# Nanobody mutations at a helical surface of a LysR family regulator

A glutamate stands out from one helix of this site, a negative charge among alanines and leucines. It belongs to a bacterial DNA-binding transcriptional regulator of the LysR family, and the binder is a nanobody. All structures and binding effects described here are computed, and none has been measured.

Target sequence: MIRNELSELSAFATVAQERSFTRAAARLGMSQSALSHSMRGLEKRLGVQLLARTTRSVSPTAAGATLLQELAPALERIAHSVAETRNQRERPAGRIRLIVPRLVAQW

Starting nanobody: QVQLVESGGGLVQAGGSLRLSCAASGITSNIFFMAWYRQDPGKQRALVARIIGMDITVYDDSVKGRFTISRDNAKNTVHLQMNSLKPEDTAVYYCNAFDLLALELYWGQGTQVTVSS

Folding the sequences together gives this model.
């Protein structure tokens, strides 16, 4: 259930941000066809369309925008927790860099 | 190195307006969201507004209708237009930005906003 879902949600957020499967695939290190199949699989599993496509563009649907609004604070909390774990007792000031290859997997 | 620099803070009378700006430098990738937080003395930082991508916005209820967040992606700059300011809006305002692929959250140093009654 949750196995690849974080990777797929991260890919969805990247597509929504880039508004281009081609650019998002490049950023994710994936082929465009693999990314497109992954997004269709996510939408099928959730039972709702998250991305609207035209011949010229891709953008989030209303449901996709709502999901992005919920994802943002959740991802922020994850990033904060990882940063706190690394920095033990001292808070970072604008210079924390986290490397999480498995969350943005090249499948 | 990514750095966030806030500007536009200051002293203003109640009912007045300020525009905060936050410029991100050292970014080589897309930033998933940028946001403004504020911190009252003795309290934790609280979200004021967030912009996800270019146009998906979230506001705290206490500022909705008075504050507007906007983003200039070409310059990696986020703005907070603050209208109808109240003494309760007095706080240090912090910019943040989130790089999803790096899983990195960046913070600015803060800018003081003081609203006199």
């Amino acid at each position: 259930m949750i196995r690849n879902e974080l990777s797929e949600l991260s890919a969805f957020a990247t597509v929504a941000q880039e508004r281009s499967f081609t650019r998002a695939a490049a950023r994710l290190g994936m082929s465009q066809s693999a990314l497109s199949h992954s997004m269709r699989g996510l939408e099928k599993r959730l039972g709702v369309q998250l991305l609207a496509r035209t011949t010229r563009s891709v953008s989030p649907t209303a449901a996709g925008a709502t999901l992005l609004q919920e994802l943002a604070p959740a991802l922020e909390r994850i990033a904060h927790s990882v940063a706190e774990t690394r920095n033990q007792r001292e808070r970072p000031a604008g210079r924390i860099r986290l490397i999480v290859p498995r969350l943005v997997a090249q499948w | 190195q990514v750095q966030l620099v806030e500007s536009g803070g200051g002293l203003v009378q109640a009912g007045g307006s300020l525009r905060l700006s936050c410029a991100a430098s050292g970014i080589t990738s897309n930033i998933f969201f940028m946001a403004w937080y504020r911190q009252d003395p003795g309290k934790q930082r609280a979200l004021v507004a967030r912009i996800i991508g270019m146009d998906i916005t979230v506001y705290d209820d206490s500022v909705k209708g008075r504050f507007t967040i906007s983003r200039d992606n070409a310059k990696n700059t986020v703005h907070l237009q603050m209208n109808s300011l109240k003494p309760e809006d007095t706080a240090v305002y912090y910019c943040n930005a989130f790089d999803l692929l790096a899983l990195e959250l960046y913070w600015g140093q803060g800018t003081q906003v003081t609203v006199s009654s």

Residues are numbered sequentially along each chain, without an antibody numbering scheme. Each design mutates the best design so far, initially the starting nanobody, and is compared with it.

## Design 1: Asp55→Pro + Leu101→Trp

Asp55 in CDR2 forms a salt bridge with target Arg19, and Leu101 in CDR3 rests against target Arg27. The design is predicted to bind much more weakly and is dropped. Neither new residue holds a contact, and the nanobody moves, losing hydrogen bonds to target Gln17 and Glu76. Lost charge pairing or added bulk could be responsible.

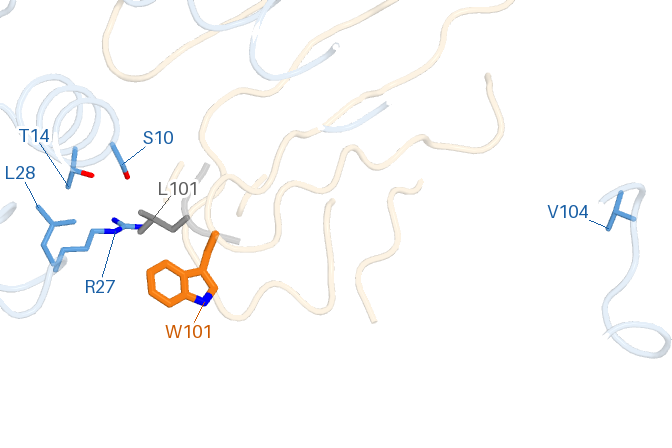
Leu101→Trp near target Thr14, Arg27 and Leu28, with the old side chain gray, the new one orange and target residues blue. Dashes in these pictures mark polar contacts in a single prediction; the text goes by what most predictions agree on, which may be fewer bonds.

## Design 2: Phe33→Arg

Phe33 in CDR1 lies against target Ala72 and Glu76. Predicted binding is reduced, so Phe33 stays. Arg33 makes a salt bridge with Glu76, but the nanobody's Arg50 and Tyr37 lose their bonds to that glutamate. The new charge appears to displace existing partners.

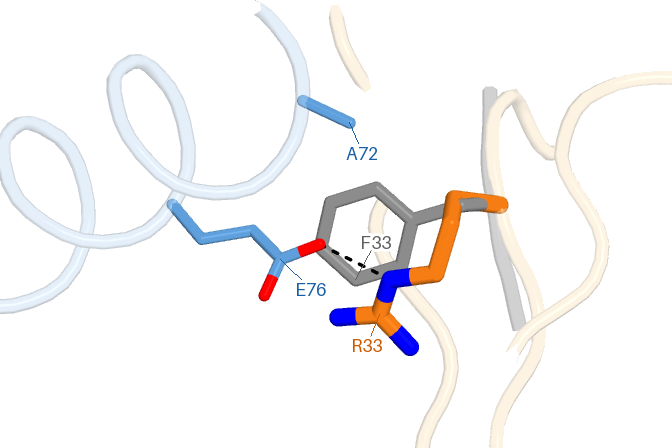
Phe33→Arg beside target Ala72 and Glu76.

## Design 3: Leu100→Tyr

Leu100 in CDR3 touches target Ala13. The predicted effect is strongly negative, and the mutation is discarded. Tyr100 hydrogen-bonds to target Thr14, but the nanobody repositions and its Leu103 leaves target Ala79. The ring is probably too large for this spot.

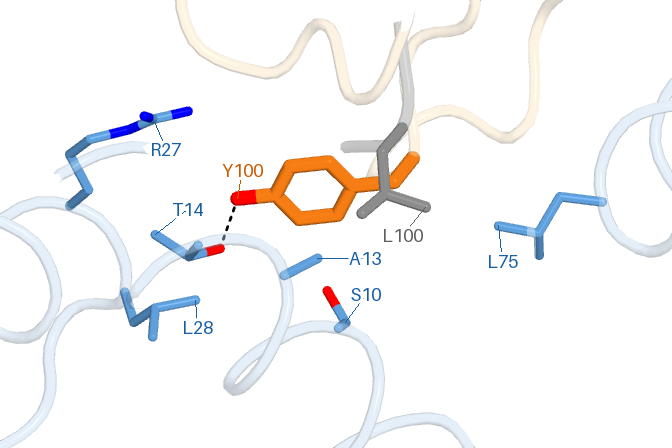
Leu100→Tyr near target Ala13 and Thr14.

## Design 4: Asn30→Ala + Arg50→Trp + Ile52→Met

Asn30 in CDR1 touches target Gln17. In CDR2, Arg50 meets target Ala72 and pairs with Glu76, while Ile52 covers target Leu68, Gln69 and Ala72. By the model, this design is far less likely to bind, and it is dropped. No reliable arrangement of the complex emerges. Removing the salt bridge is a plausible cause, though the mutations cannot be separated.

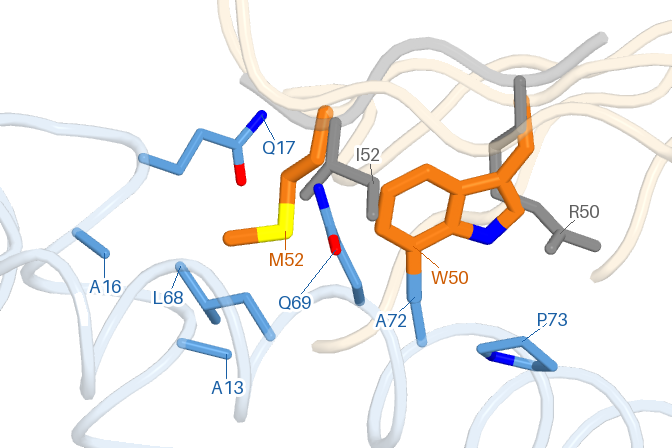
Arg50→Trp + Ile52→Met near target Leu68, Gln69 and Ala72.

## Design 5: Asp55→Leu + Tyr106→Trp

Asp55 pairs with target Arg19, whereas Tyr106 in CDR3 has no lasting contact. The mutations are predicted to impair binding and are not kept. Leu55 only grazes Arg19, Trp106 remains off the target, and the nanobody shifts. Leucine cannot replace the charge pairing, which may explain the loss.

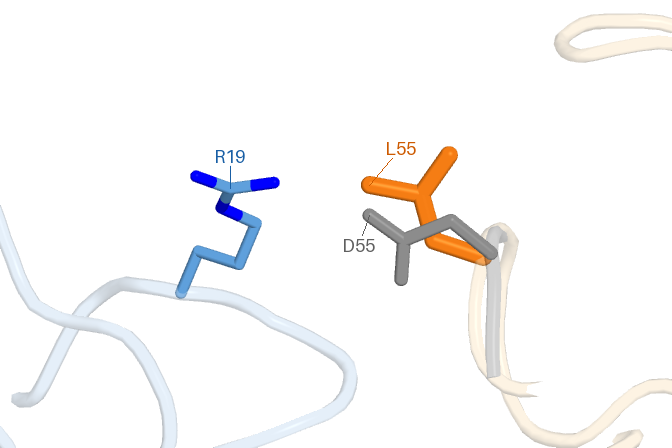
Asp55→Leu beside target Arg19.

## Design 6: Ala102→Tyr + Leu105→His

In CDR3, Ala102 makes no stable contact and Leu105 leans on target Glu76. This pair is predicted to bind more weakly and is set aside. Tyr102 finds no partner. His105 hydrogen-bonds to Glu76 while the nanobody's Asn96 stops doing so, suggesting another exchange of partners with no net gain.

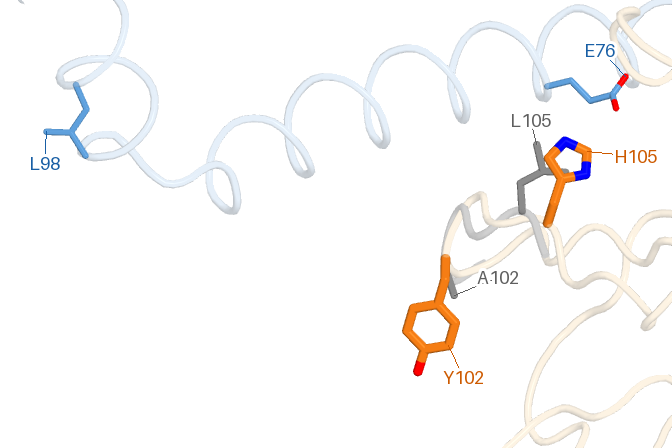
Ala102→Tyr + Leu105→His, with target Glu76 drawn.

## Design 7: Ser29→Asp + Ala102→Leu + Leu103→Ile

Ser29 in CDR1 brushes target Arg27, Ala102 is uninvolved, and Leu103 covers target Ile78 and Ala79. Predicted binding is essentially unchanged, and the starting nanobody remains the best design so far. Asp29 skims target Gln17, Leu102 stays free, and Ile103 retains only Ala79. In the altered pose, the nanobody's Leu100 reaches target Thr14, perhaps offsetting the losses.

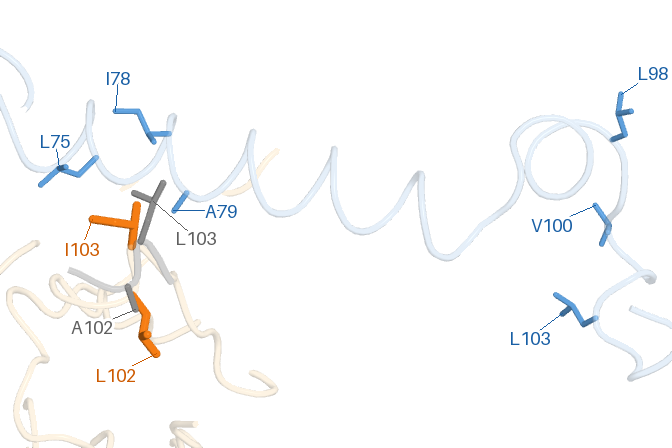
Ala102→Leu + Leu103→Ile, with target Leu75, Ile78 and Ala79 drawn.

## Design 8: Phe33→Trp + Val58→Thr

Phe33 lies on target Ala72 and Glu76, and Val58 in CDR2 touches target Gln69. The design is predicted to bind more tightly and becomes the best design so far, carrying both mutations forward.

Trp33 keeps the old contacts and extends to target Leu75. Thr58 only brushes Gln69, but the backbone of neighboring Thr57 now hydrogen-bonds to it. The larger ring may cover the helix better, although either mutation could supply the gain.

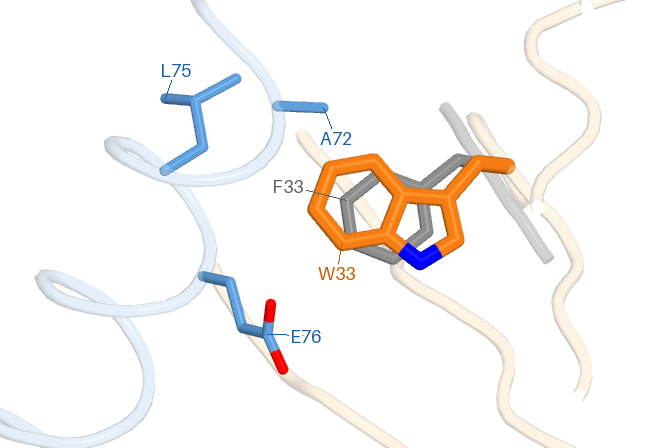
Phe33→Trp against target Ala72, Leu75 and Glu76.

## Design 9: Gly53→Leu + Leu100→Ser + Ala102→Leu

Gly53 in CDR2 and Ala102 have no persistent contacts, while Leu100 now touches target Ala13 and Leu75. Predicted binding is sharply reduced, and none of these mutations is kept. Leu53 reaches target Ala16 and Gln17, Ser100 hydrogen-bonds to Gln17, and Leu102 grazes target Arg86. The nanobody's Ile31 loses its backbone bond to Gln17, possibly through crowding around that glutamine.

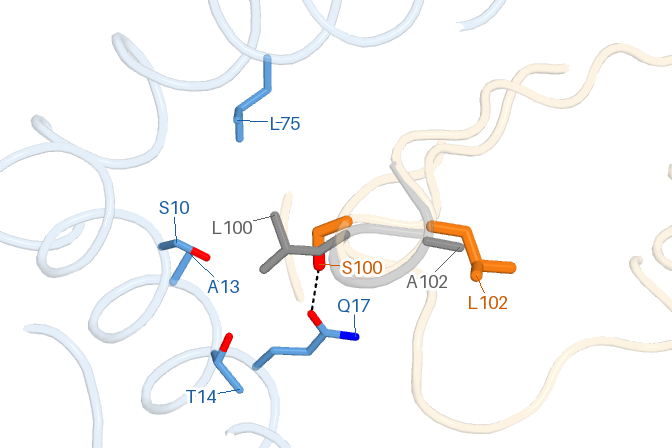
Leu100→Ser + Ala102→Leu, with target Ala13, Gln17 and Leu75 drawn.

## Design 10: Phe32→Leu + Leu100→Ser + Leu103→Ile

Phe32 in CDR1 contacts target Ala13 and Gln17, Leu100 meets target Ala13 and Leu75, and Leu103 spans target Ile78 and Ala79. The model makes this design much less likely to bind, and it is dropped. Leu32 preserves the ring's contacts, but Ser100 hardly reaches the target and Ile103 loses Ile78. Nonpolar contact seems to be given up without a compensating hydrogen bond.

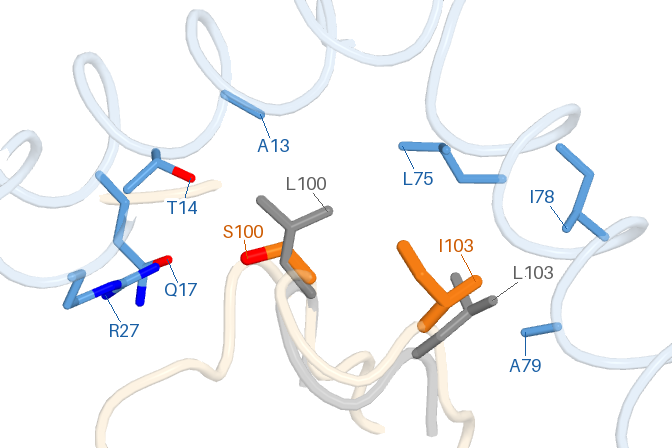
Leu100→Ser + Leu103→Ile near target Ala13, Gln17, Ile78 and Ala79.

## Design 11: Phe32→Leu + Leu100→Ser

Phe32 again starts against target Ala13 and Gln17, and Leu100 against target Ala13 and Leu75. The predicted effect is large and negative, so the pair is set aside. Leu32 keeps only Ala13, Ser100 skims target Ser10 and Thr14, and the nanobody's Leu101 and Leu103 lose their contacts. CDR3 appears to loosen even without the mutation at 103.

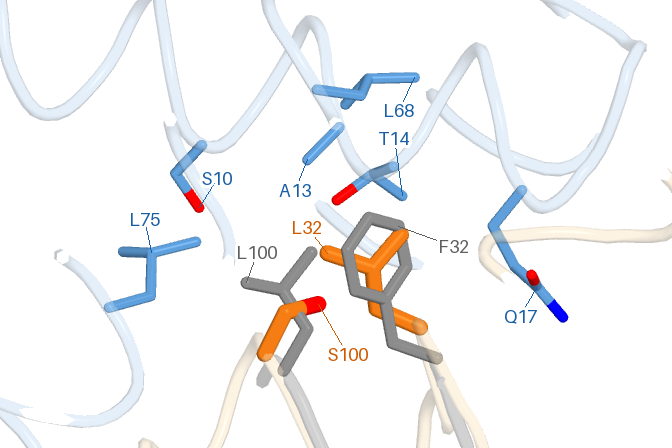
Phe32→Leu + Leu100→Ser near target Ser10, Ala13, Thr14 and Gln17.

## Design 12: Ile31→Trp + Phe32→Leu + Leu100→Ser

Ile31 in CDR1 hydrogen-bonds to target Gln17 through its backbone. Phe32 touches target Ala13 and Gln17, and Leu100 touches target Ala13 and Leu75. Together the mutations are predicted to improve binding, and all three enter the best design so far.

Leu32 and Ser100 now bond to Gln17 through their backbones, joined by the serine side chain, and the nanobody's Asp99 gains a salt bridge with target Arg27. Only Trp31 distinguishes this design from design 11, so it makes the difference in this background. Since it merely grazes Gln17, it probably acts indirectly, by rearranging the loops.

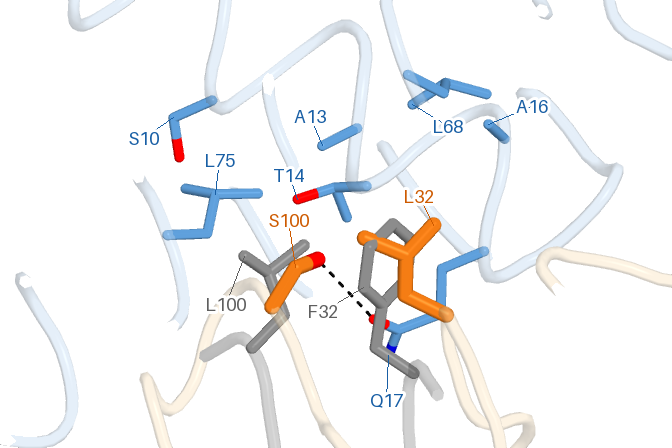
Phe32→Leu + Leu100→Ser near target Ala13, Thr14 and Gln17.

## Design 13: Leu32→Tyr

Leu32 rests on target Gln17 and bonds to it through the backbone. With tyrosine, predicted binding is reduced, so leucine stays. Tyr32 makes only glancing contact, and the nanobody moves, pulling its Trp33 off target Glu76 and its Ile52 off target Gln69. The larger side chain may not fit the existing arrangement.

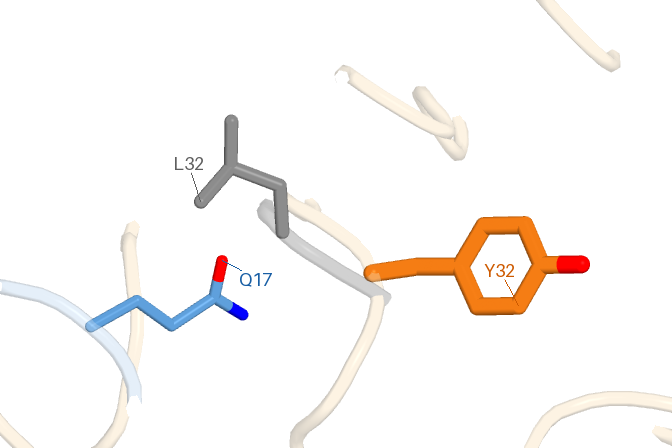
Leu32→Tyr beside target Gln17, with the old nanobody laid onto the new pose.

## Design 14: Leu105→Phe

Leu105 lies against target Glu76 and Ala79. The mutant is predicted to bind far more weakly and is discarded. Phe105 adds target His80, but the nanobody is displaced: its Leu32 loses packing with target Gln17, and its Trp33 with Glu76. A rigid ring here seems to lever other residues out of place.

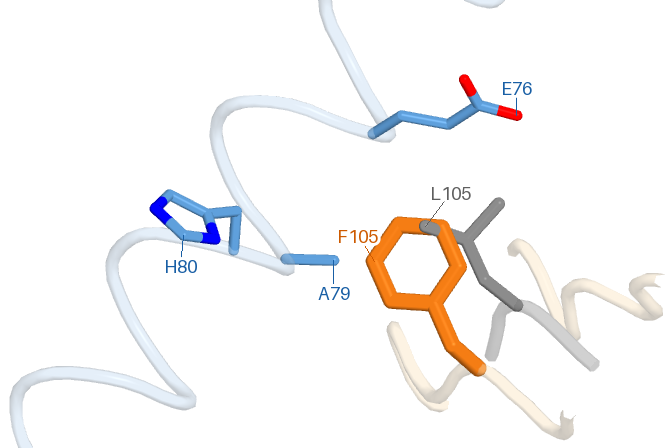
Leu105→Phe against target Glu76, Ala79 and His80.

## Design 15: Ser100→Val + Leu103→Met

Ser100 hydrogen-bonds to target Gln17, and Leu103 covers target Ile78 and Ala79. The predicted effect is negative, and neither mutation is kept. Met103 maintains the leucine's contacts, whereas Val100 only brushes the target and no longer bonds to Gln17. That points toward position 100, without isolating it.

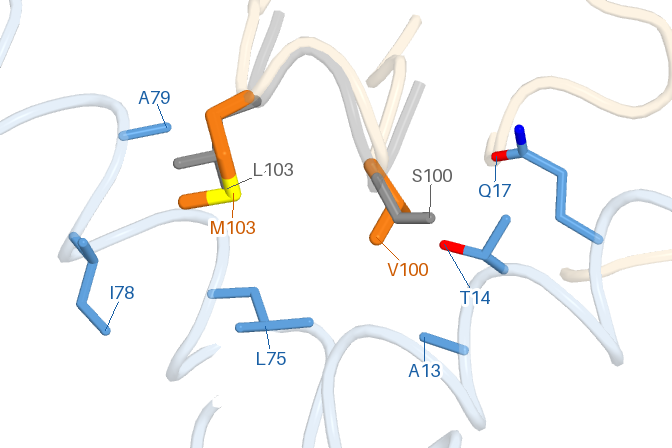
Ser100→Val + Leu103→Met near target Gln17, Ile78 and Ala79.

## Design 16: Leu101→Ala

Leu101 sits against target Arg27. Predicted binding is improved, and the mutation joins the best design so far. Ala101 still touches Arg27, while the nanobody's Ser100 gains contact with target Ala13 and gives up its side-chain bond to target Gln17. A smaller residue may let CDR3 settle closer, consistent with the poor showing of the Trp101 design.

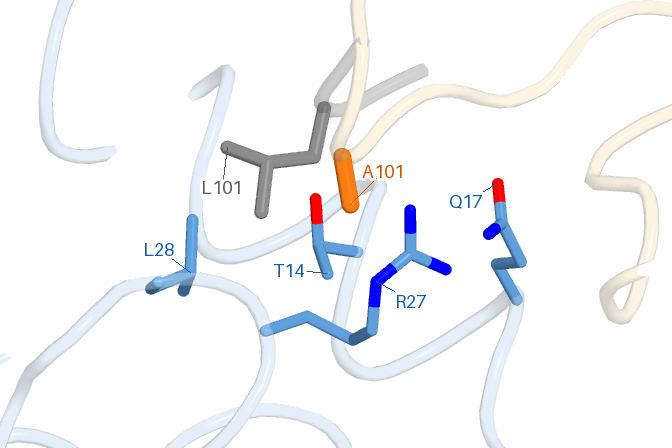
Leu101→Ala near target Thr14, Gln17 and Arg27.

## Design 17: Ser29→Asn + Phe98→Val + Leu103→Phe

Ser29 grazes target Arg27. In CDR3, Phe98 contacts target Leu75, and Leu103 contacts target Ile78 and Ala79. These mutations are predicted to impair binding severely and are dropped. Asn29 skims target Glu18, Val98 meets target Glu76 instead of Leu75, and Phe103 keeps the old contacts. The nanobody shifts and its Asn30 loses hydrogen bonds to target Gln17 and Glu18, so the cost may be spread across both loops.

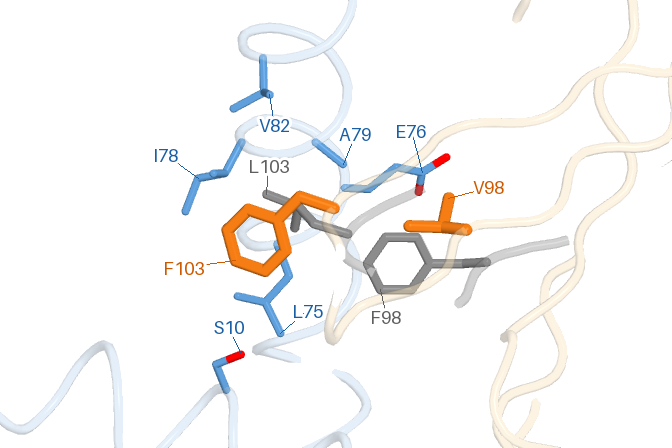
Phe98→Val + Leu103→Phe near target Leu75, Glu76, Ile78 and Ala79.

## Design 18: Leu32→Phe

Leu32 touches target Gln17 and makes a backbone hydrogen bond to it. Restoring the original phenylalanine leaves the design less likely to bind, by the model, so Leu32 remains. Phe32 keeps the bond and adds target Ala13, Leu68, Ala72 and Leu75, while the nanobody's Trp33 loses Leu75. The neighboring rings may compete for space, but the contacts alone do not explain the decline.

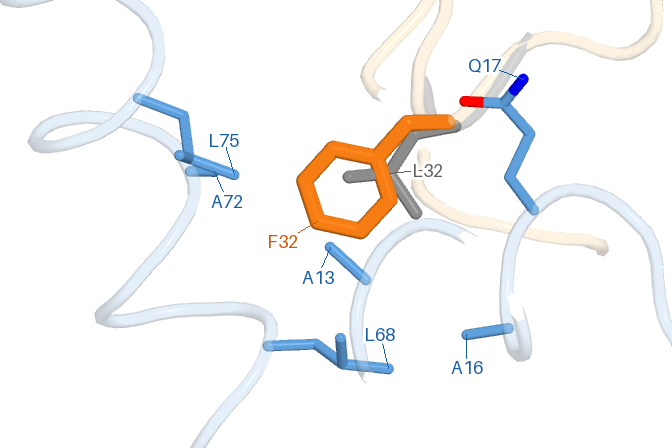
Leu32→Phe among target Ala13, Gln17, Leu68, Ala72 and Leu75.

## Design 19: Ser100→Leu + Ala101→Arg + Leu103→Ile

Ser100 touches target Ala13 and hydrogen-bonds to target Thr14 and Gln17. Ala101 meets target Arg27, and Leu103 covers target Ile78 and Ala79. Predicted binding is greatly reduced, and the mutations are discarded.

Leu100 lies against target Ala13 and Leu75, Arg101 bonds to the backbone of Arg27, and Ile103 holds the old contacts. However, the nanobody's Leu32, Asp99 and position 100 all lose their bonds to Gln17. The longer side chains at 100 and 101 probably disrupt this polar network.

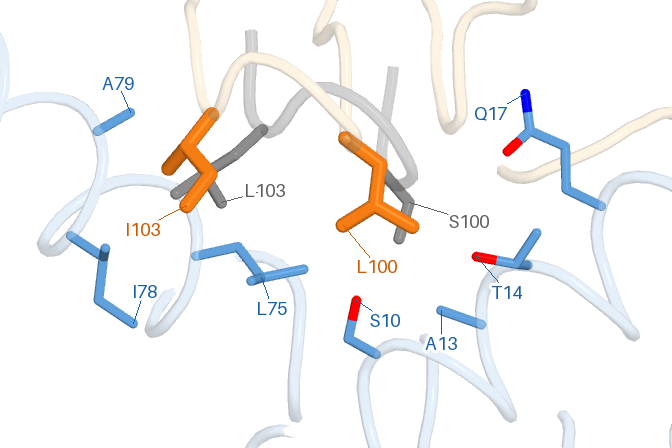
Ser100→Leu + Leu103→Ile near target Ala13, Thr14, Gln17, Ile78 and Ala79.

## The resulting nanobody

Design 16 is the best overall, carrying Ile31→Trp + Phe32→Leu + Phe33→Trp + Val58→Thr + Leu100→Ser + Leu101→Ala. It is predicted to bind much more tightly than the starting nanobody, and its interface is modelled with confidence.

Final nanobody: QVQLVESGGGLVQAGGSLRLSCAASGITSNWLWMAWYRQDPGKQRALVARIIGMDITTYDDSVKGRFTISRDNAKNTVHLQMNSLKPEDTAVYYCNAFDSAALELYWGQGTQVTVSS

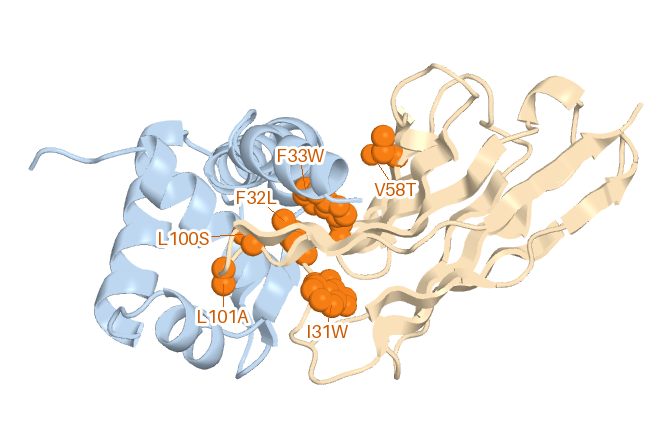
The final complex, with the target pale blue, the nanobody pale orange and side chains that differ from the start as orange spheres.

## What this target wants from a binder

At target Glu76, the predictions favor a salt bridge from the nanobody's Arg50 and a hydrogen bond from its framework Tyr37. Designs offering another polar partner at 33 or 105 displace existing bonds and fare worse.

The surrounding helix suits nonpolar side chains. Trp33 covers target Ala72 and Leu75, Phe98 also meets Leu75, Leu103 covers target Ile78 and Ala79, and Leu105 reaches target Ala79 and His80. In CDR2, Ile52 and Ile56 lie along target Ala65, Leu68 and Gln69, with Thr57 and Thr58 hydrogen-bonding to Gln69.

Around target Gln17, the model favors hydrogen bonds from Asp99 and the backbones of Asn30, Leu32 and Ser100. Asp99 also pairs with target Arg27, beside a small residue at 101. Leu32 and Ser100 are favored together only alongside Trp31, so these three are best treated as a unit.

The predictions argue against aromatic rings at 100 and 105, and at 32 once that unit is in place. A side chain that touches more of the target can still reduce predicted binding when it displaces its neighbors.